# Tuning a minibinder against a Rhodobacterales Mrr domain protein

Target sequence: MKNVFLARRIVRLIEGAKINVTTEAASHSAIAALLAAQGMDVRSEVRLSAKSRVDLMVETIAIEVKTGHRRADILRQIKRYSEIDEVSEVILATAIAFPKSIKELGGKKLHIASLSRGWL

Starting binder sequence: SVDDLWIIYFEYIPDNGKVSLKKPFKKALRDFVKENSPGKEKKLEKFLSKVSDDDGDSISEAELKAFIEYVAEYAKSQ

Structure prediction before any mutation:
């Protein structure tokens, strides 16, 4: 329950900000700074398994930034994170369009945060 | 879960960047059947007559499962 509220707050902060999307590294750094400014303990480049490293984590919420990948590849990567016990929910920060109906992958909640909305 | 089927869907649907999925879904399925299972076009059109063309922002579970069944049937026939 508490992580559901935190994840929603993170999504709102990301979607409300003008985040540089020219590279994934630029978006990653901007999001980390945004969340840290809100008092969150943001961890970067968190290795969760031999094959999985997550861009950002806040508590047990994994946050992944994707700007230029195929949608199937993005979802496969998100599903791998969702299968890790240390991950309770996943936020995908992206300018790529996904169906509104996607609500979970790998048994964990998935939130999609638009990187394009802050520029409007 | 049902949402895991989106991975399979996006393996076969060209990435065109659009949010609306209903028209691209119908076109992609027609193209797939035409190219890979031409004897099934009439059955496909009967199925597609039941799929709404209006708002393309969502695809129902039944529609997604039907797409996967067509893809799986092709894979078995190879």
């Amino acid at each position: 329950m508490k992580n559901v509220f935190l994840a929603r707050r993170i999504v709102r902060l990301i979607e409300g900000a003008k985040i540089n999307v020219t590279t994934e590294a630029a978006s990653h750094s901007a999001i980390a700074a945004l969340l840290a400014a809100q008092g969150m303990d943001v961890r970067s480049e968190v290795r969760l398994s031999a094959k999985s490293r997550v861009d950002l984590m806040v508590e047990t919420i994994a946050i992944e930034v994707k700007t230029g990948h195929r949608r199937a590849d993005i979802l496969r990567q998100i599903k791998r994170y969702s299968e890790i016990d240390e991950v309770s929910e996943v936020i995908l920060a992206t300018a790529i369009a996904f169906p509104k109906s996607i609500k979970e992958l790998g048994g964990k909640k998935l939130h999609i945060a638009s990187l394009s909305r802050g520029w409007l | 879960s049902v949402d895991d089927l989106w991975i399979i869907y996006f393996e076969y649907i060209p990435d065109n960047g659009k949010v609306s999925l209903k028209k691209p879904f119908k076109k992609a399925l027609r193209d797939f059947v035409k190219e890979n299972s031409p004897g099934k076009e009439k059955k496909l059109e009967k199925f597609l007559s039941k799929v709404s063309d209006d708002d393309g922002d969502s695809i129902s579970e039944a529609e997604l499962k039907a797409f996967i069944e067509y893809v799986a049937e092709y894979a078995k026939s190879q």

The target is a type IV restriction endonuclease Mrr domain-containing protein from Rhodobacterales, possibly a single domain of it, and the binder has 78 residues. The site includes the target's helical residues Arg71, Ala72, Leu75, Arg76 and Lys79, together with loop residues Arg70, Ala97 through Ile102, and Leu105 with its neighbors Glu104 and Gly106. It mixes positive charge with hydrophobic side chains.

All structures and binding outcomes here are computed, not measured. Each mutant is compared with the parent sequence, meaning the best design up to that point. The starting binder has no reliably predicted position on the target, so its residues cannot be assigned contacts.

## The binder's first helix and nearby loop positions

The first mutant combines W6M in helix 1 with L21M in a loop, two positions without known partners. With these swaps, the binder is predicted to hold the target less firmly. Its placement stays uncertain. Methionine is a flexible substitute for tryptophan's broad ring, but no contacts show whether that matters, and both swaps are dropped.

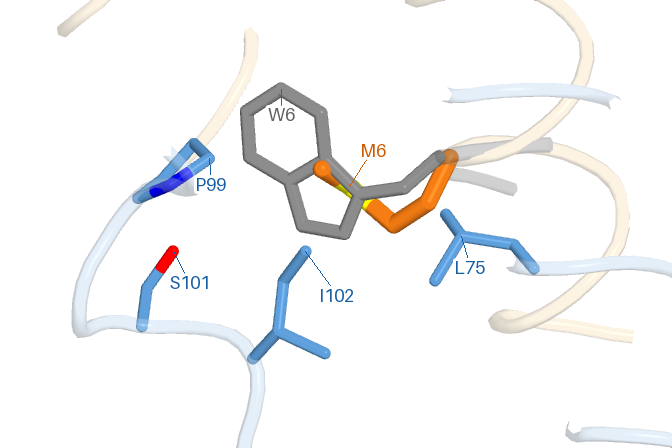
W6M near target Leu75, Pro99, Ser101 and Ile102, with the old side chain gray, the new one orange and target residues blue. In every panel, a dashed line is a polar contact in that particular model; only those that persist from model to model count as bonds in the text.

Next, D3Q and D4Y replace two aspartates early in helix 1, neither with an established contact. Binding is evaluated for the pair, which hurts it in the prediction. No dependable pose appears. Removing negative charge may be unhelpful against such a basic site, though that is a guess from chemistry alone.

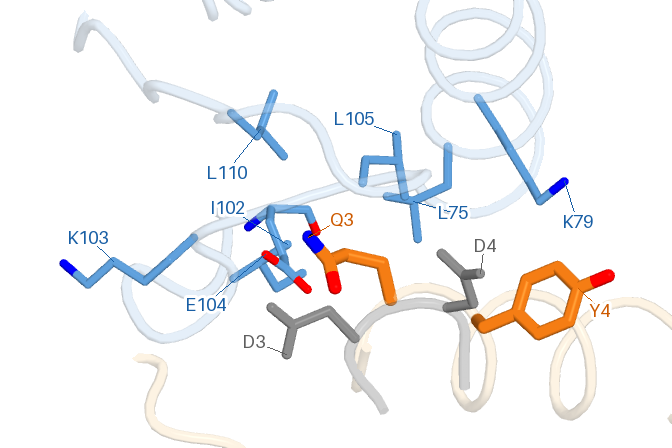
D3Q and D4Y, with target residues including Leu75, Lys79, Ile102 and Leu105.

I7K and F10R put positive charges in place of two hydrophobic helix 1 residues whose partners are unknown. With both included, the binder is expected to underperform the parent sequence. The complex remains unresolved. Lysine and arginine are costly to bury and could be repelled by the target's own basic residues.

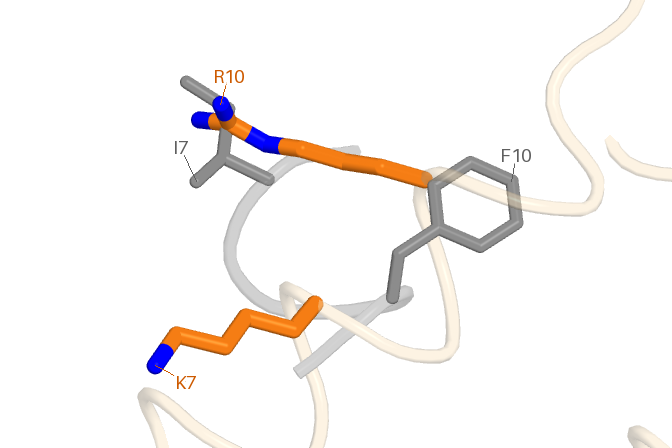
I7K and F10R, with the old binder laid onto the new pose and no target residue close enough to draw.

D4E in helix 1 and D15E in the following loop each lengthen an unplaced acidic side chain by one carbon. In this model, they appear to leave the binder worse at binding the target. Charge is unchanged and the pose is still uncertain, so the loss is unexplained.

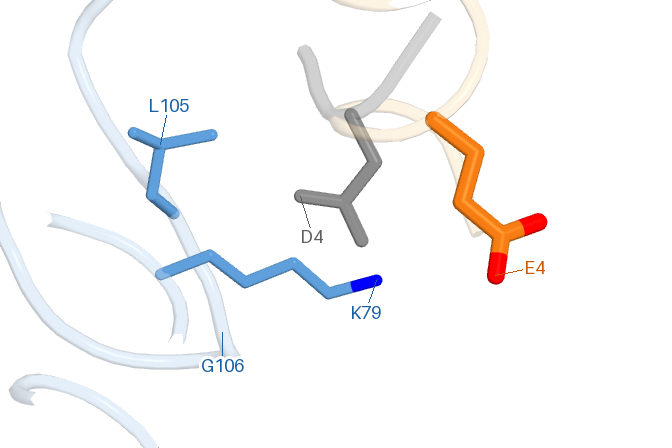
D4E beside target Lys79, Leu105 and Gly106.

F10W enlarges the ring at binder position 10, while L21I moves the branch point of a loop side chain; neither old residue has defined contacts. With this pair, the binder's computed hold on the target weakens. The mutant finds no settled position, and neither swap can be singled out.

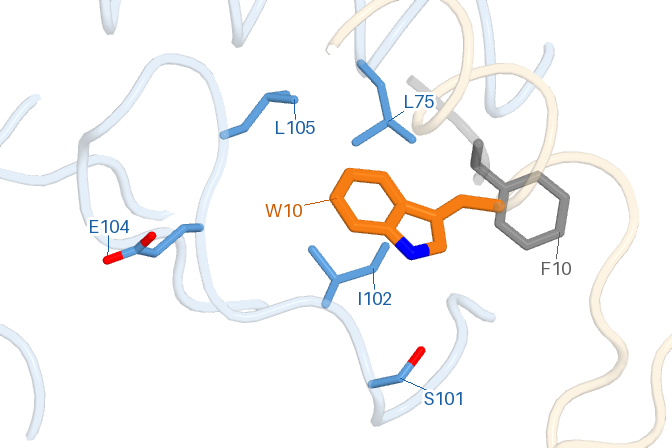
F10W with target Leu75, Ser101, Ile102, Glu104 and Leu105, the old binder laid onto the new pose.

D4W and E11I exchange two helix 1 acids, also without known partners, for hydrophobic residues. Evaluated together, they hurt predicted binding. Again there is no trustworthy pose. Extra hydrophobic surface does not seem sufficient here, and it comes at the price of negative charge.

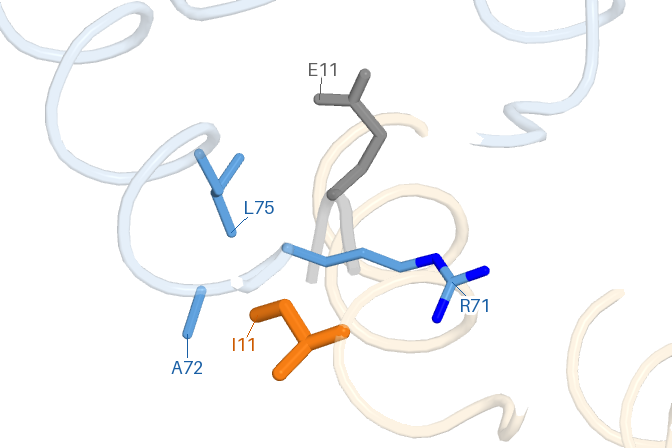
E11I near target Arg71, Ala72 and Leu75, the old binder laid onto the new pose.

N16Y and G17Y place two aromatic rings in the loop after helix 1, where no contacts are established. With these included, the binder is expected to track the parent sequence closely. The tyrosines do not produce a reliable docking position, and the starting design remains the parent sequence.

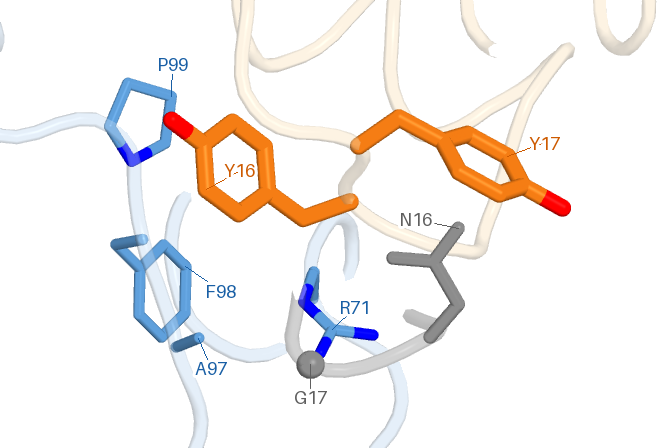
N16Y and G17Y with target Arg71, Ala97, Phe98 and Pro99, the old binder laid onto the new pose.

F10L replaces the helix 1 ring with a smaller aliphatic side chain, and L21N makes the loop position polar. Neither old residue has an assignable partner. In this model, the swaps appear to leave the binder far better at binding the target. A defined pose emerges, with binder Leu10 nestled among target Arg71, Ala72, Leu75, Phe98 and Pro99. Leucine plausibly suits this patch of nonpolar side chains and arginine's hydrocarbon stem. Asn21 makes no lasting target contact, but it could influence the binder's fold, so the credit cannot be divided. Both swaps enter the parent sequence.

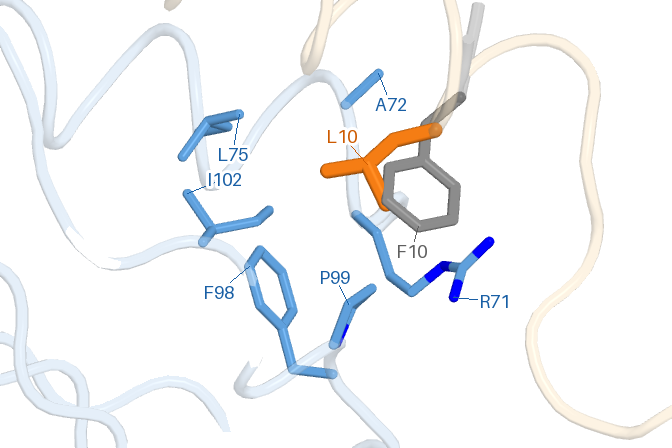
F10L among target Arg71, Ala72, Leu75, Phe98, Pro99 and Ile102.

## Binder positions 7 to 14, with swaps farther along the chain

I7F alters a binder residue resting against target Leu75 and Arg76, and the accompanying P14D alters one that only grazes target Arg71. With the two swaps, the binder is predicted to hold the target less firmly. Phe7 keeps the old partners and also reaches target Lys79, while Asp14 stays marginal. However, binder Glu11 loses its contact with target Ala72. The larger ring may disturb how the helix sits, although it is not tested alone. This mutant is set aside.

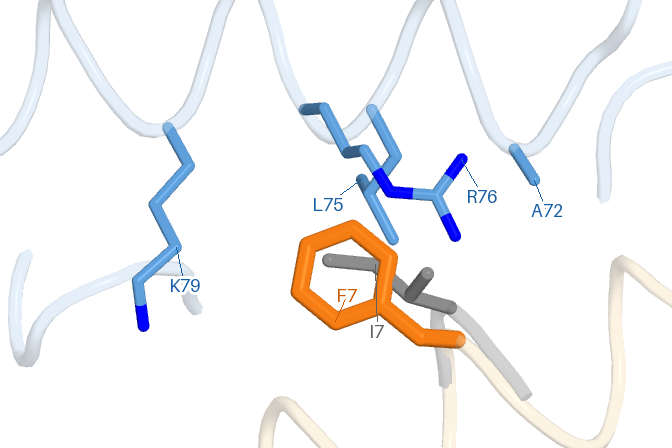
I7F against target Ala72, Leu75, Arg76 and Lys79.

L10Y and E11K change adjacent binder residues. Leu10 occupies the patch around target Leu75 and Phe98, while Glu11 forms salt bridges with target Arg70 and Arg76 and touches Ala72. Binding is evaluated for the combination, which hurts it severely in the prediction. The defined pose disappears. Putting a positive charge where an acid paired with arginines is a likely cause, though this mutant cannot separate it from the effect of the tyrosine. The parent sequence stands.

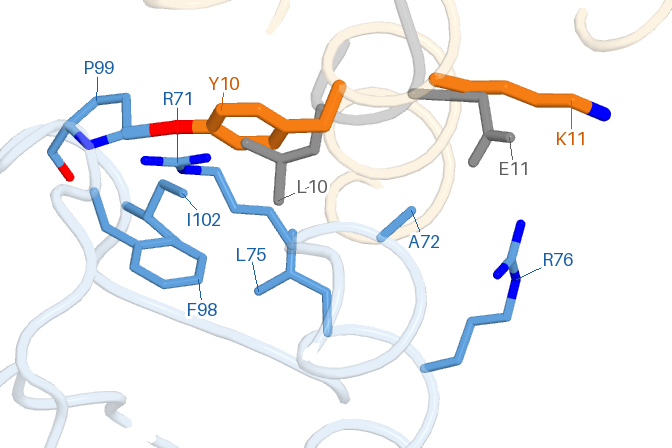
L10Y and E11K with target residues including Arg71, Ala72, Leu75, Arg76 and Phe98.

P14D is now paired with K40E. Binder Pro14 brushes target Arg71, and Lys40 in helix 3 has no persistent target partner. With both included, the binder is expected to outbind the parent sequence. Asp14 still only skims Arg71 and Glu40 stays clear of the target, so direct contacts do not explain the gain. A more negative binder may be better attracted to this basic surface. Both swaps are kept, and the result casts further suspicion on I7F in the earlier pairing.

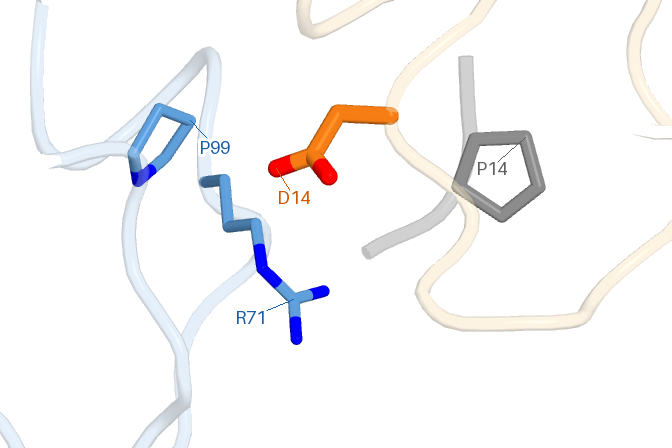
P14D next to target Arg71 and Pro99.

The next mutant carries L10Y, I59L and I68L. Binder Leu10 lies against target Arg71, Ala72, Leu75, Phe98 and Pro99; Ile59 in a loop has no stable contact; and Ile68 in helix 4 touches target Ser101. In this model, the trio appears to leave the binder better at binding the target.

Tyr10 keeps leucine's partners except Ala72, extends to Ile102, and hydrogen bonds to the target backbone at Pro99, Ser101 and Ile102. Binder Ile7 picks up Ala72, and Ile13 settles against target Arg71 and Pro99, although Glu11 loses its salt bridge to Arg76. Neither new leucine holds a target contact. Tyrosine probably helps by filling the patch while offering the loop a hydroxyl, which the original phenylalanine lacks, but it is not isolated from the other swaps. Its success here also points to E11K as the main problem in the earlier mutant. All three swaps are carried forward.

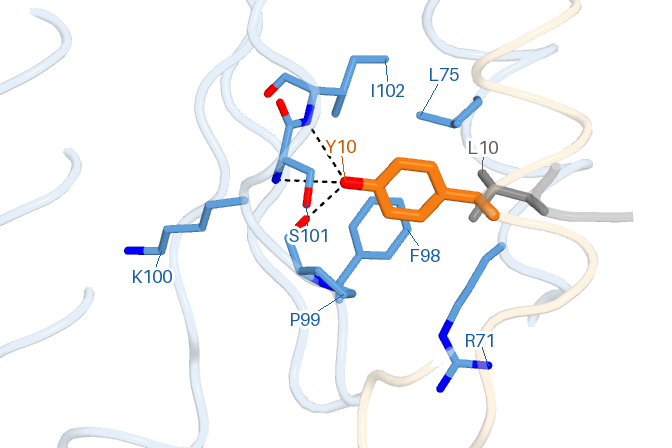
L10Y between target Arg71 and Leu75 and the loop from Phe98 to Ile102.

## Helix 4 and the rim of the interface

Y70F and V71L change two binder residues in helix 4, neither in regular contact with the target. With these swaps, the binder's predicted grip loosens. The new side chains also stay off the target, yet binder Ile13 and Asp14 lose their backbone hydrogen bonds to target Arg71. Binder Asp15 gains a contact with target Ala97, and Asp3 comes near the like-charged target Glu83. Altered packing within the binder may be passing through to the interface. The pair is dropped.

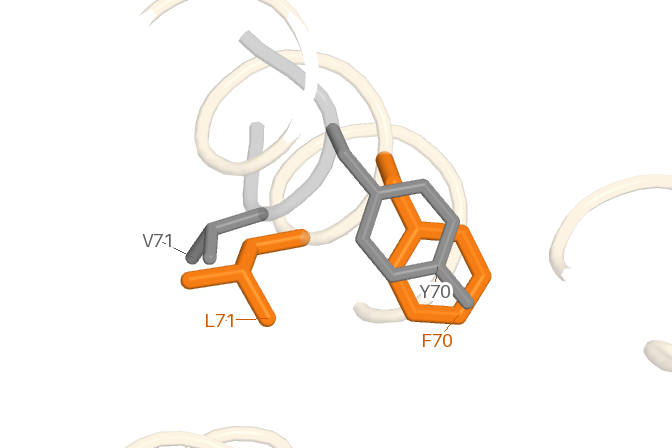
Y70F and V71L, with no target residue close enough to draw.

E11Q removes the charge from the binder residue that pairs with target Arg70 and touches Ala72, while E41M replaces a helix 3 acid with no regular partner. When binding is evaluated, the pair causes a large predicted loss. The binder can no longer be placed reliably. Glutamine has nearly glutamate's shape but cannot form a salt bridge, so the charge at position 11 seems important, as E11K also suggests. E41M may contribute, and neither swap is retained.

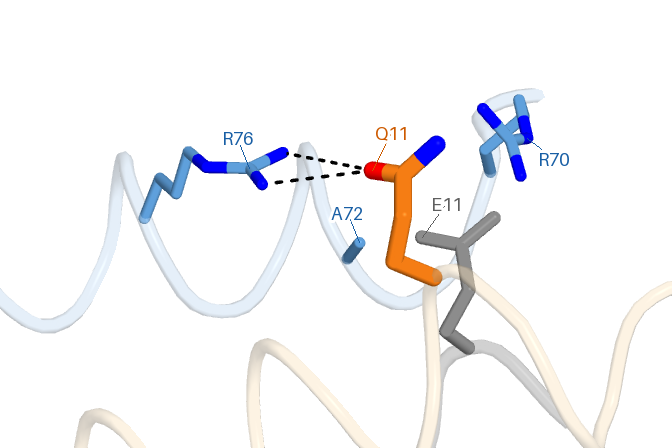
E11Q facing target Arg70, Ala72 and Arg76.

L64E comes together with Y70F, both in helix 4. Binder Leu64 has a glancing contact with target Ser101, and Tyr70 has no steady one. With this pair included, the binder is expected to outbind the parent sequence. Neither new residue engages the target consistently, so contacts offer no explanation, although added negative charge may again help. Y70F is evidently tolerated in this setting, which makes V71L the likelier culprit before. Both swaps join the parent sequence.

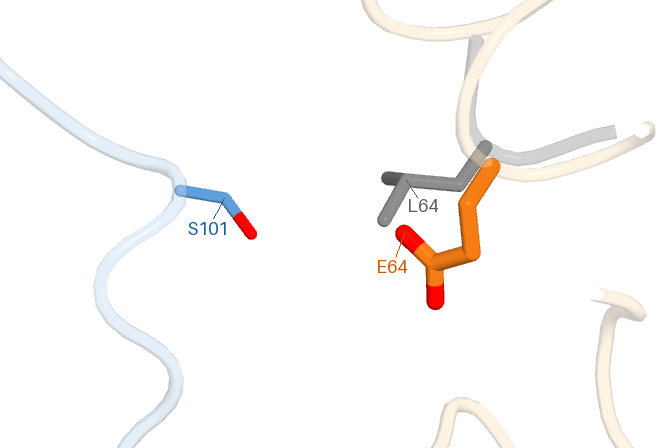
L64E near target Ser101.

D3R and I13D act at opposite ends of the binder's contact strip. Asp3 forms a salt bridge with target Lys79, leans on Leu105 and hydrogen bonds to the backbone of Gly106. Ile13 lies against target Arg71 and Pro99, and its backbone hydrogen bonds to Arg71. In this model, the swaps appear to leave the binder far worse at binding the target.

The pose shifts. Arg3 now hydrogen bonds to target Ser82 and the backbone of Lys108, and Asp13 pairs with target Arg70. Binder Tyr10 gains contacts with target Arg70 and Ala72 but loses its hydrogen bond to Pro99. Binder Trp6 trades target Ser101 for Pro99, and Ile7 leaves Ala72. The new polar contacts apparently cannot make up for a reversed charge beside Lys79 and the lost packing at position 13. Neither swap is kept.

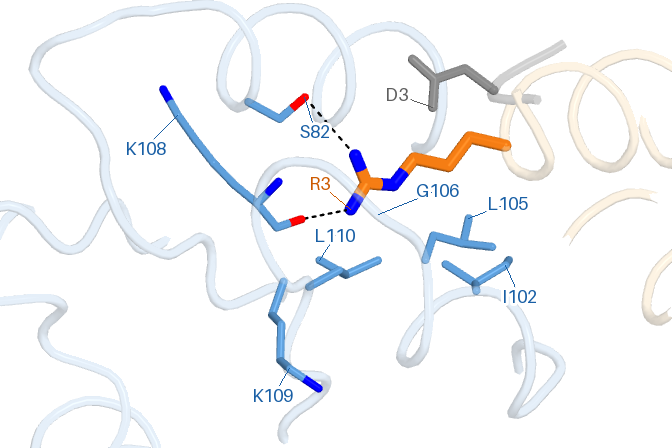
D3R with target residues including Ser82, Leu105, Gly106 and Lys108.

## What the target asks of a binder

The best design is the mutant that added L64E and Y70F. Relative to the start, it carries F10Y, P14D, L21N, K40E, I59L, L64E, I68L and Y70F. Its interface is predicted with confidence, and its computed binding is far better than that of the starting binder.

Final binder sequence: SVDDLWIIYYEYIDDNGKVSNKKPFKKALRDFVKENSPGEEKKLEKFLSKVSDDDGDSLSEAEEKAFLEFVAEYAKSQ

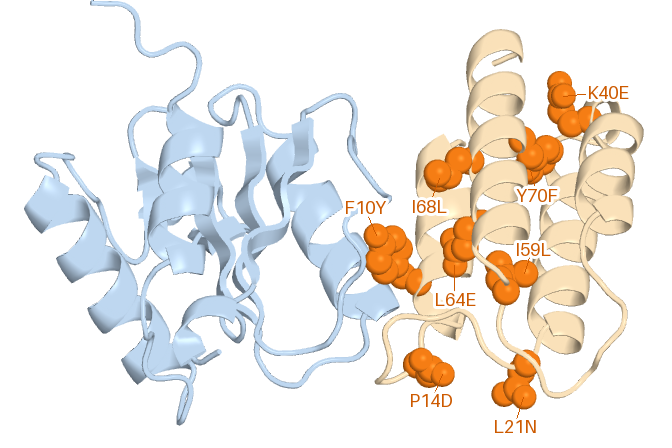
The whole final complex, with the target pale blue, the binder pale orange and side chains that differ from the start as orange spheres.

The predictions favor an interface carried by the binder's first helix and the loop after it, with a hydrophobic center. At position 10, leucine is accommodated, but the best design uses tyrosine, which sits among target Arg71, Leu75, Phe98, Pro99 and Ile102 and hydrogen bonds to the backbone of Pro99 and Ile102. Around it, binder Trp6 covers target Ser101 and Ile102, Ile7 meets Ala72, Leu75 and Arg76, and Ile13 rests on Arg71 and Pro99.

At the edges, they favor acids. Binder Asp3 pairs with target Lys79, Glu11 with Arg70, and Asp15 with Arg71, which also hydrogen bonds to the binder's backbone at positions 13 and 14. Additional negative charge at positions 14, 40 and 64 accompanies predicted gains without forming steady salt bridges.

Since every swap is tested in company, the cautions are inferences. The predictions argue against removing or reversing the charge at binder positions 3 and 11, putting charged residues at 7, 10 or 13, and placing a bulky ring at 7. They also favor keeping binder Val71, since swaps away from the target can still disturb the loop that holds target Arg71.